The target was a bacterial DUF1573 domain-containing protein, or possibly one domain of it: MSSSAAGTIYASSNPAVVSVDREGSCTVIGSGLAVITIDNGGVRDFVTFAVDGGNPFQAIDLSDQVAIQRGSLQVESNPRVMRTHHQQVTIKNTTALPLPGPLFLEIFGLPERIITYGGNGRGRYQLTLPRDELSLAPAESVAIDLDFLNQGKAPIEYTAKVYHGRVR

The starting binder was a nanobody: QVQLVESGGGLVQAGGSLRLSCAASGYTFDIVFAGWYRQAPGKERELVAGIVLNNDNTYYADSVKGRFTISRDNAKNTVYLQMNSLKPEDTAVYYCAAPSRLKKRQFYWGQGTQVTVSS

Backbone model:
């Protein structure tokens, strides 16, 4: 019952990380991410591999595989003591393959007087995947709230990227 | 929940120094940033200094740069504000505060400690 000769097709998204033969046997080749597609008569299933090559904290940039949409900035309504701002950011998987979790958002280039205080306090925010913390499915979105203290006059502007990895 | 308790306020002559302490207790994994705020009578509360607890990045209001230093002691879950070259305009109630990382848009506040700088 395991023969692929009649109908099951296996493909690796990155054979330099994980190869797969016509029988479905997988071989780890190098570090990185790979998704194995199992296609039987048009019914597809996926197996995700995250191979870190012995570096447990290696982050892998996935920004070209997502759309990052930034909502409007919302200002906290208590003006006496705090000028806090809040912004929802939505990350959508724009590929036809699952993105292996864990995933995090990193922001860069905040002006000097703007402090981000959510996440790890240094601009990294661990994403919580909706139903399955193993991957972000094709076309699936996840949202996260960013929080800022803005004591100056500069606008809140930053560059954003998405990575496979765990925030430290 | 996190409790913040300030200490170290008092009366000091202009040019003098004070060191404020903010001891954190409870579920301190919930805070990643701590700040000192002050409020003089009839004035709005302002952020004076802040520190990101996992990398020691600091922030200072322009009015205190070069005179005040924020620091922390991880072993004691305590944040300090060293205040040097004090001026009468530094007179205020000083509050320690930290936003919660787990509870959206919530801050923990201490009860405050009075600093009075006499001429």
């Amino acid at each position: 019952m395991s023969s692929s000769a009649a109908g099951t097709i296996y493909a690796s998204s990155n054979p330099a990380v994980v190869s797969v033969d016509r029988e479905g046997s997988c071989t780890v080749i190098g570090s990185g991410l790979a998704v194995i597609t199992i296609d039987n008569g048009g019914v597809r299933d996926f197996v995700t591999f995250a191979v870190d090559g012995g570096n447990p904290f290696q982050a892998i940039d996935l920004s070209d595989q997502v759309a990052i949409q930034r909502g409007s900035l919302q200002v906290e309504s208590n003006p006496r003591v705090m000028r806090t701002h809040h912004q929802q950011v939505t990350i959508k998987n724009t590929t036809a393959l699952p993105l292996p979790g864990p995933l995090f958002l990193e922001i860069f280039g905040l002006p000097e007087r703007i402090i981000t205080y959510g996440g790890n306090g240094r601009g990294r925010y661990q994403l919580t995947l909706p139903r399955d913390e193993l991957s972000l499915a094709p076309a699936e979105s996840v949202a996260i709230d960013l929080d800022f203290l803005n004591q100056g006059k500069a606008p809140i502007e930053y560059t954003a990227k998405v990575y496979h990895g765990r925030v430290r | 929940q996190v409790q913040l308790v300030e200490s170290g306020g008092g009366l000091v002559q202009a040019g003098g120094s004070l060191r404020l302490s903010c001891a954190a207790s409870g579920y301190t994994f919930d805070i990643v940033f701590a700040g000192w705020y002050r409020q003089a009578p009839g004035k709005e509360r302002e952020l004076v200094a802040g520190i990101v607890l996992n990398n020691d990045n600091t922030y200072y209001a322009d009015s205190v740069k070069g005179r005040f230093t924020i620091s922390r002691d991880n072993a004691k879950n305590t944040v300090y504000l060293q205040m040097n070259s004090l001026k009468p305009e530094d007179t205020a109630v000083y509050y320690c505060a930290a936003p919660s990382r787990l509870k959206k848009r919530q801050f923990y506040w201490g009860q405050g400690t009075q600093v009075t700088v006499s001429s």

Numbering runs sequentially along each chain, not by an antibody scheme. The site on the target combined strand residues, including Thr84, His86, Ile115, Asp147 and Leu149, with loops around Met82 and from Tyr117 to Arg122. The binder's CDR1 lay over Ile115, Tyr117 and Leu149, its CDR2 followed the target from Arg113 to Arg122, and its CDR3 reached Met82 and His86. Nothing was measured in a lab, so every structure and outcome here was computed.

F33M/N54V was expected to lower affinity for the target. The binder's Phe33 had rested on the target's Ile115, Tyr117 and Leu149, while its Asn54 hydrogen-bonded to the backbone of target Asn120. The variant could not be placed reliably, and losing either the ring or the polar side chain may have been responsible.

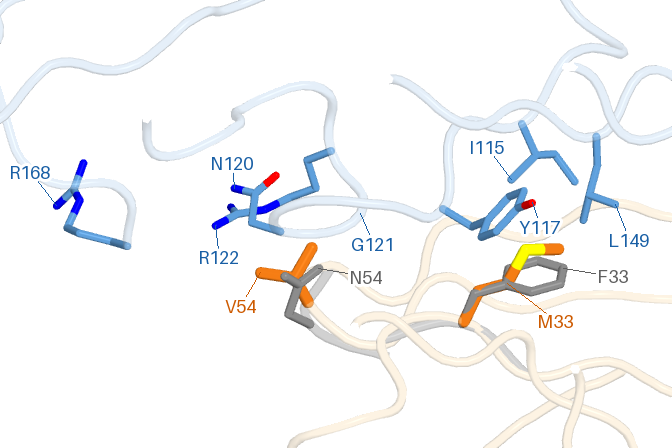
F33M/N54V laid onto the earlier pose near target Ile115, Tyr117, Asn120 and Leu149, with old side chains gray, new ones orange and target residues blue. Dashes in these pictures mark polar contacts in a single prediction; the text follows the consensus of the predictions, so the two can differ.

With R101S/F107L, predicted association was disfavored relative to the starting design. In CDR3, Arg101 had only grazed the target's Gly119, whereas Phe107 covered its Met82 and Thr84. No dependable pose emerged to separate the swaps.

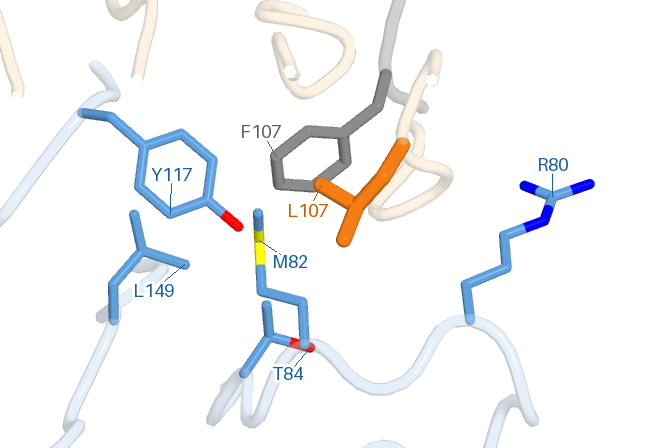
F107L with target Met82, Thr84 and Tyr117.

For N55S, the prediction was that binding held steady. Serine at this CDR2 position leaned against the target's Arg122 just as asparagine had, and the swap was not kept.

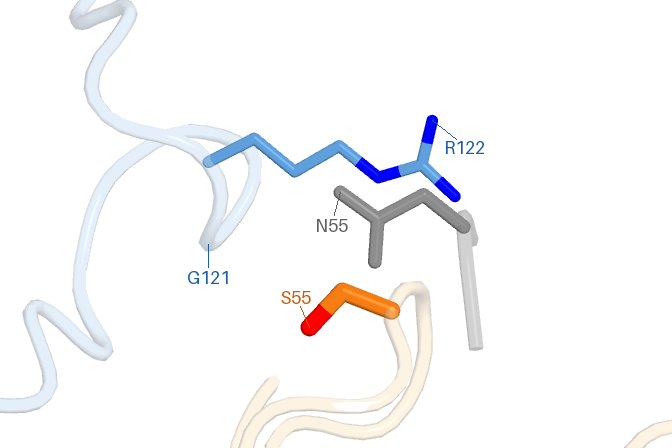
N55S beside target Gly121 and Arg122.

After N54A/N55S, the binder was predicted to bind about as before. Alanine cannot make a side-chain hydrogen bond to the target's Asn120, which hints that this bond was dispensable here, though the pose was too uncertain to say. The starting design stayed.

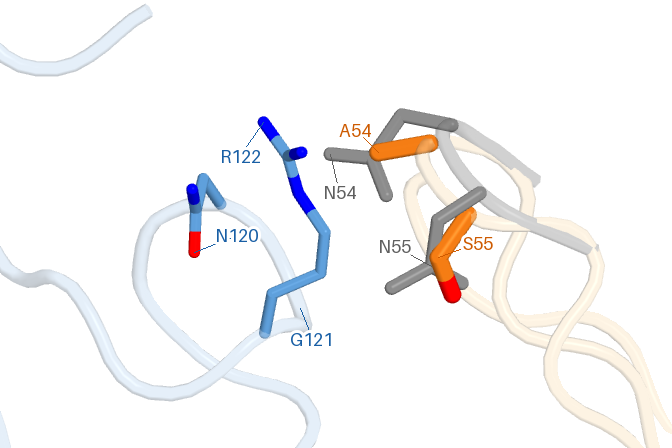
N54A/N55S laid onto the earlier pose beside target Asn120, Gly121 and Arg122.

In modelled binding, V32R/F107P was an improvement over the starting design. In CDR1, Val32 had hardly reached the target, but the longer arginine lay against its Tyr117. Pro107 kept the contact with target Met82 and exchanged Thr84 for Ser77. The whole pose shifted: the binder's Pro99 gained Met82, its Asn54 bonded to target Gly119 instead of Asn120, and its Tyr59 left Arg113 and Gln151. Arginine's reach or proline's stiffening of CDR3 could have helped, and both were carried forward.

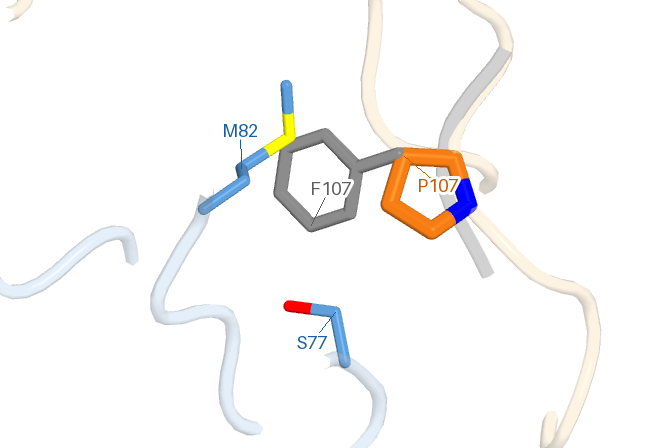
F107P with target Ser77 and Met82, the old binder laid onto the new pose.

A98L was expected to reduce affinity. Ala98, at the base of CDR3, had only brushed the target's Met82. The variant had no trustworthy pose, and leucine may have crowded the loop's own footing.

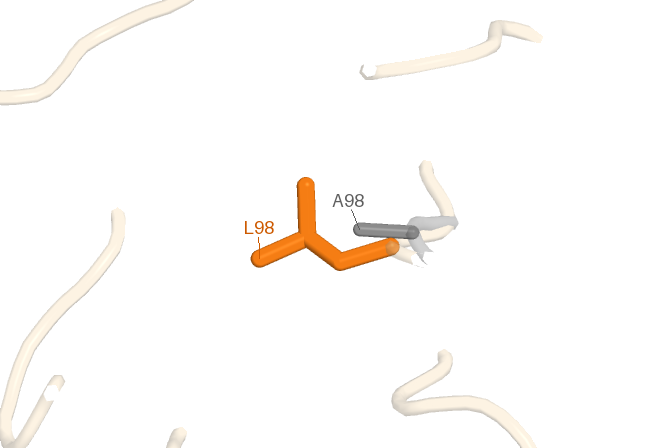
A98L laid onto the earlier pose, with no target residue close enough to draw.

For the binder carrying F33V/N55Y, computed association was strongly disfavored relative to the best design so far. The swaps took the ring away from target Ile115 and Tyr117 and put a bulky one where Asn55 had bonded to the backbone of target Asn120. Either could explain why the model no longer settled on a pose.

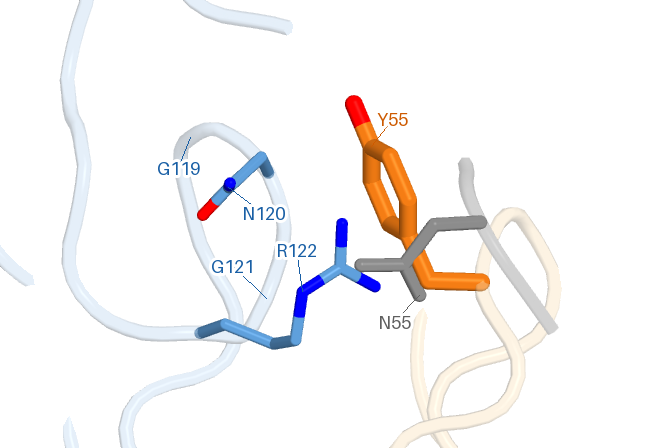
N55Y beside target Gly119, Asn120, Gly121 and Arg122.

The takeaway for F33W alone was that predicted binding deteriorated sharply. Tryptophan is still aromatic, yet no convincing pose remained. I infer that the space against the target's Ile115 and Tyr117 suited phenylalanine's shape and could not take the larger indole.

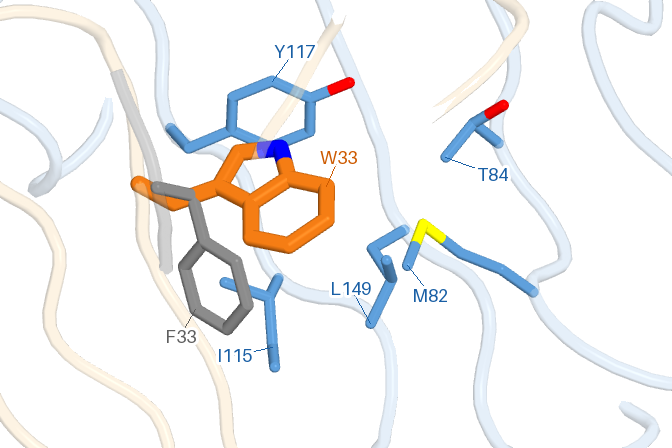
F33W laid onto the earlier pose among target Ile115, Tyr117 and Leu149.

After F33W/L102D, the binder was predicted to bind far more loosely, again without a reliable pose. Its Leu102 had skimmed the target's Glu76, so aspartate risked charge repulsion, but the tryptophan by itself had already been enough for a large loss.

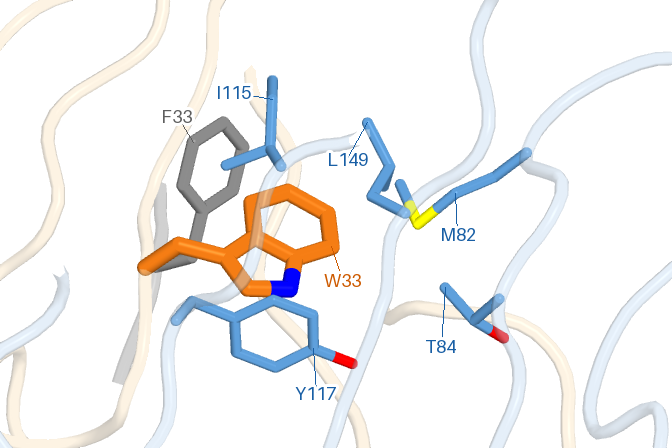
F33W laid onto the earlier pose near target Met82, Ile115, Tyr117 and Leu149.

In computed binding, N54S/K103R was a step up from the best design so far. Lys103 in CDR3 had scarcely met the target's Glu76. Arginine lay against Glu76 and His86, hydrogen-bonded to that histidine and formed salt bridges with Glu76 and Asp147, as suits a broad guanidinium group between carboxylates. Ser54, meanwhile, gave up asparagine's bond to the target's Gly119 backbone. The binder's Arg32 also gained a salt bridge to Asp147, and its Tyr59 a hydrogen bond to target Arg113. The contacts point toward Arg103, but the swaps were not tested apart, and both were kept.

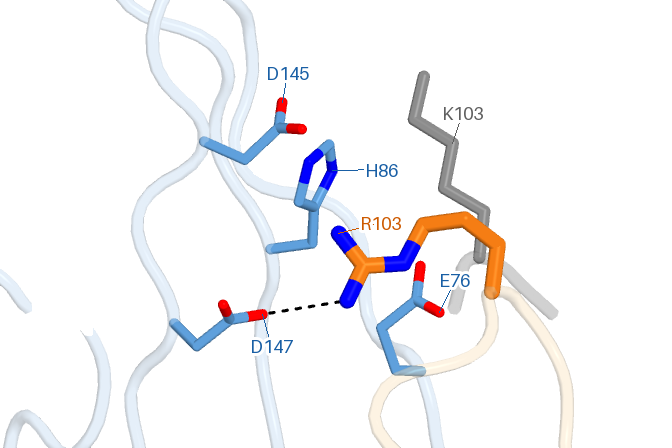
K103R with target Glu76, His86, Asp145 and Asp147.

N55S, made on this new background, was expected to raise affinity. Asn55 had bonded to the backbone of the target's Asn120, whereas serine nestled against Gly121 and Arg122, hydrogen-bonding to the former's backbone and using its own backbone to bond to the latter. The binder's Ser54 now bonded to the Asn120 and Gly121 backbone, and its Val52 met Gly121. The shorter side chain apparently let CDR2 sit closer to this glycine-rich loop. The same swap had been neutral earlier, so its value probably depended on the intervening changes. It was carried forward.

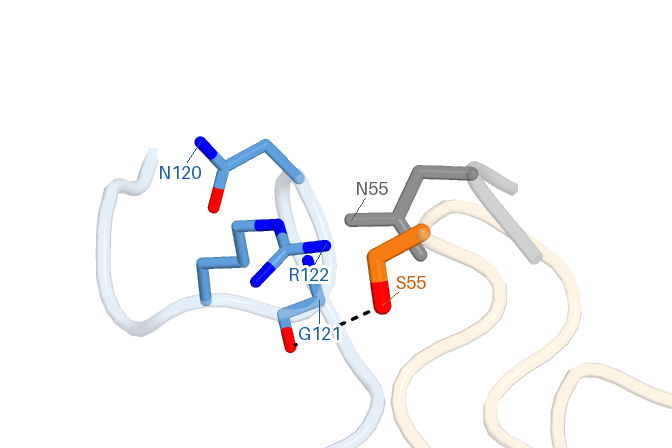
N55S against target Asn120, Gly121 and Arg122.

With Q106Y, predicted association was less favored than for the best design so far. Neither residue at this CDR3 position made steady contact with the target, so the effect was presumably indirect. The binder's Arg101 gained contact with target Tyr117 and Asp147, but its Arg32 and Lys65 lost their salt bridges to Asp147 and Glu112, and its Arg103 no longer lay against Glu76.

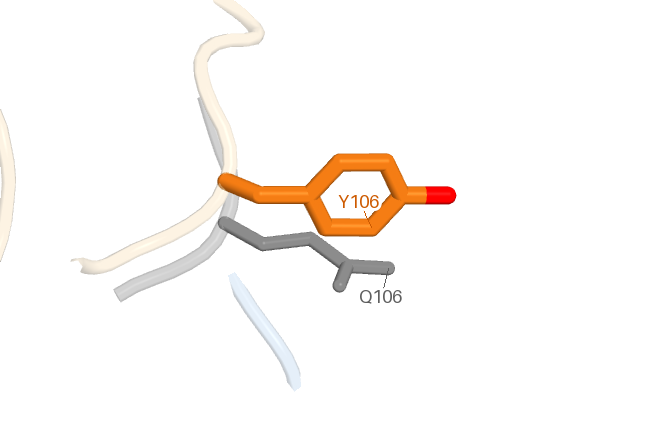
Q106Y, with no target residue close enough to draw.

For P99Y, the modelled result was that binding fell steeply. Pro99 in CDR3 had fitted among the target's Met82, Thr84 and Tyr117. The variant had no credible pose, perhaps because tyrosine overfilled that space or released the loop from proline's constraint.

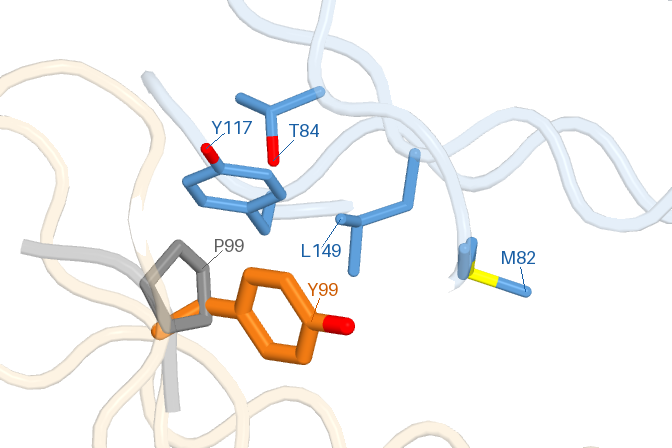
P99Y among target Met82, Thr84, Tyr117 and Leu149.

After S54L/Y59R, the binder was predicted to bind more loosely. Leu54 lost serine's hydrogen bonds to the target's Asn120 and Gly121 backbone and barely reached the loop. Arg59, also in CDR2, kept tyrosine's contact with target Ile115 and bonded to the Glu112 backbone, but left Arg113. The salt bridge from binder Arg32 to target Asp147 went too, and neither swap could be singled out.

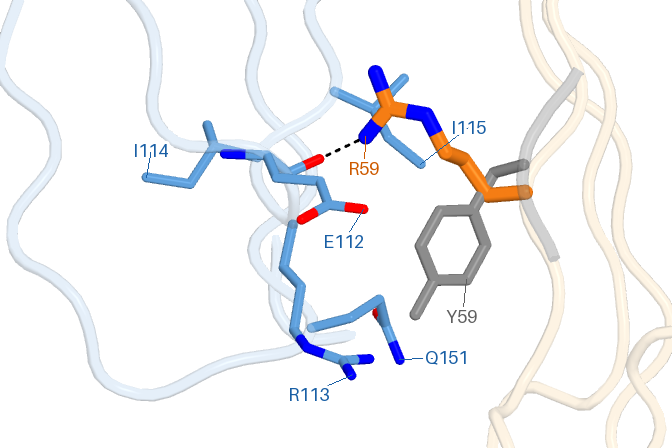
Y59R with target Glu112, Arg113 and Ile115.

In predicted binding, S54L/Y59G was a large step backward. Leu54 again lost the backbone bonds, and glycine left no side chain to cover the target's Arg113 and Ile115. The binder's Phe33 also lost Ile115, and new contacts from framework Tyr37 and Leu47 evidently did not compensate. Since the previous variant shared Leu54, the deeper loss suggests that a substantial side chain at 59 mattered.

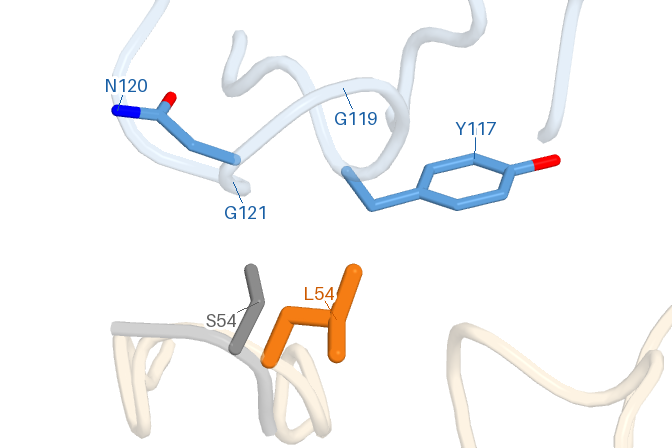
S54L beside target Tyr117, Gly119, Asn120 and Gly121.

S55D was expected to weaken affinity. Aspartate might seem a natural partner for the target's Arg122, but no salt bridge formed. It rested on Asn120 instead, abandoning serine's bonds to Gly121 and Arg122, while the binder's Ser54 slipped to target Gly119 and its Arg101 replaced Arg32 at Asp147. A carboxylate is probably a poor match for a loop presenting backbone carbonyls.

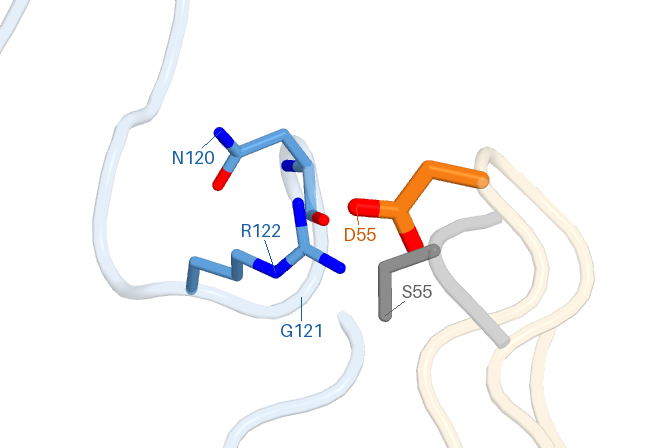
S55D beside target Asn120, Gly121 and Arg122.

For the binder carrying F33Y/P107T, computed association was heavily disfavored, and the pose was unresolved. Tyrosine added a hydroxyl where Phe33 met the target's hydrophobic Ile115 and Leu149, and threonine replaced the rigid proline against its Ser77 and Met82. Either may have done the damage.

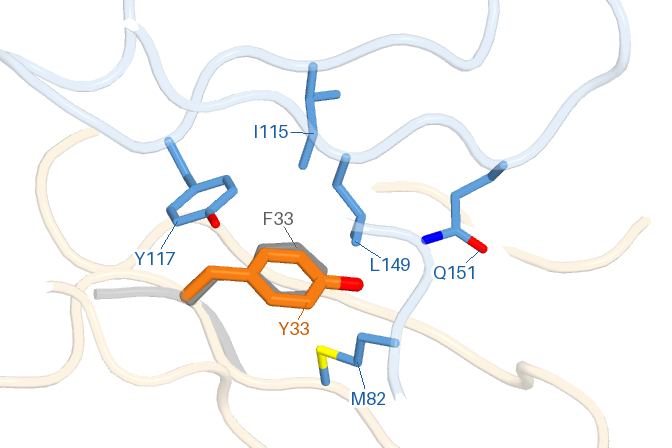
F33Y among target Ile115, Tyr117 and Leu149.

The best design overall carried V32R/N54S/N55S/K103R/F107P. It was predicted to bind far better than the start, with a moderately confident interface: QVQLVESGGGLVQAGGSLRLSCAASGYTFDIRFAGWYRQAPGKERELVAGIVLSSDNTYYADSVKGRFTISRDNAKNTVYLQMNSLKPEDTAVYYCAAPSRLRKRQPYWGQGTQVTVSS

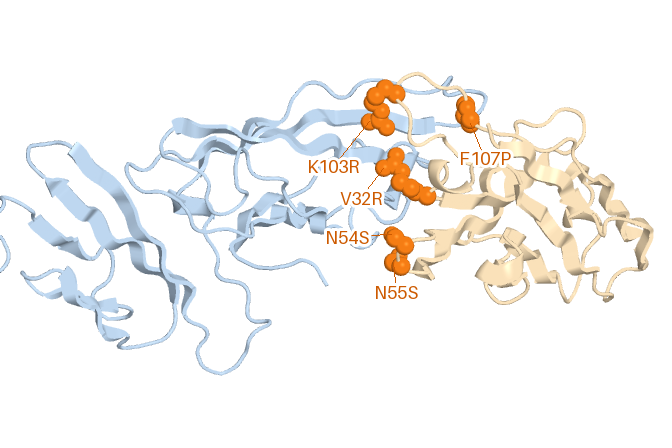
The final complex, with the target pale blue, the binder pale orange and side chains that differ from the start as orange spheres.

For this target, the predictions favor a closely fitted hydrophobic center, with the binder's Phe33 on target Ile115, Tyr117 and Leu149, and its compact Pro99 and Pro107 around Met82. They favor arginines at binder positions 32 and 103, reaching the target's Asp147 and, from 103, Glu76, although each arrived with another swap. Along the target's Asn120 to Arg122 loop, they favor small hydrogen-bonding side chains at binder positions 54 and 55, with the clearest evidence for Ser55, while Tyr59 covers the target's Ile115 and Arg113. They argue against extra bulk at binder positions 33, 98 and 99, tyrosine at 106 and aspartate at 55, and less directly against leucine at 54 or stripping the side chain from 59.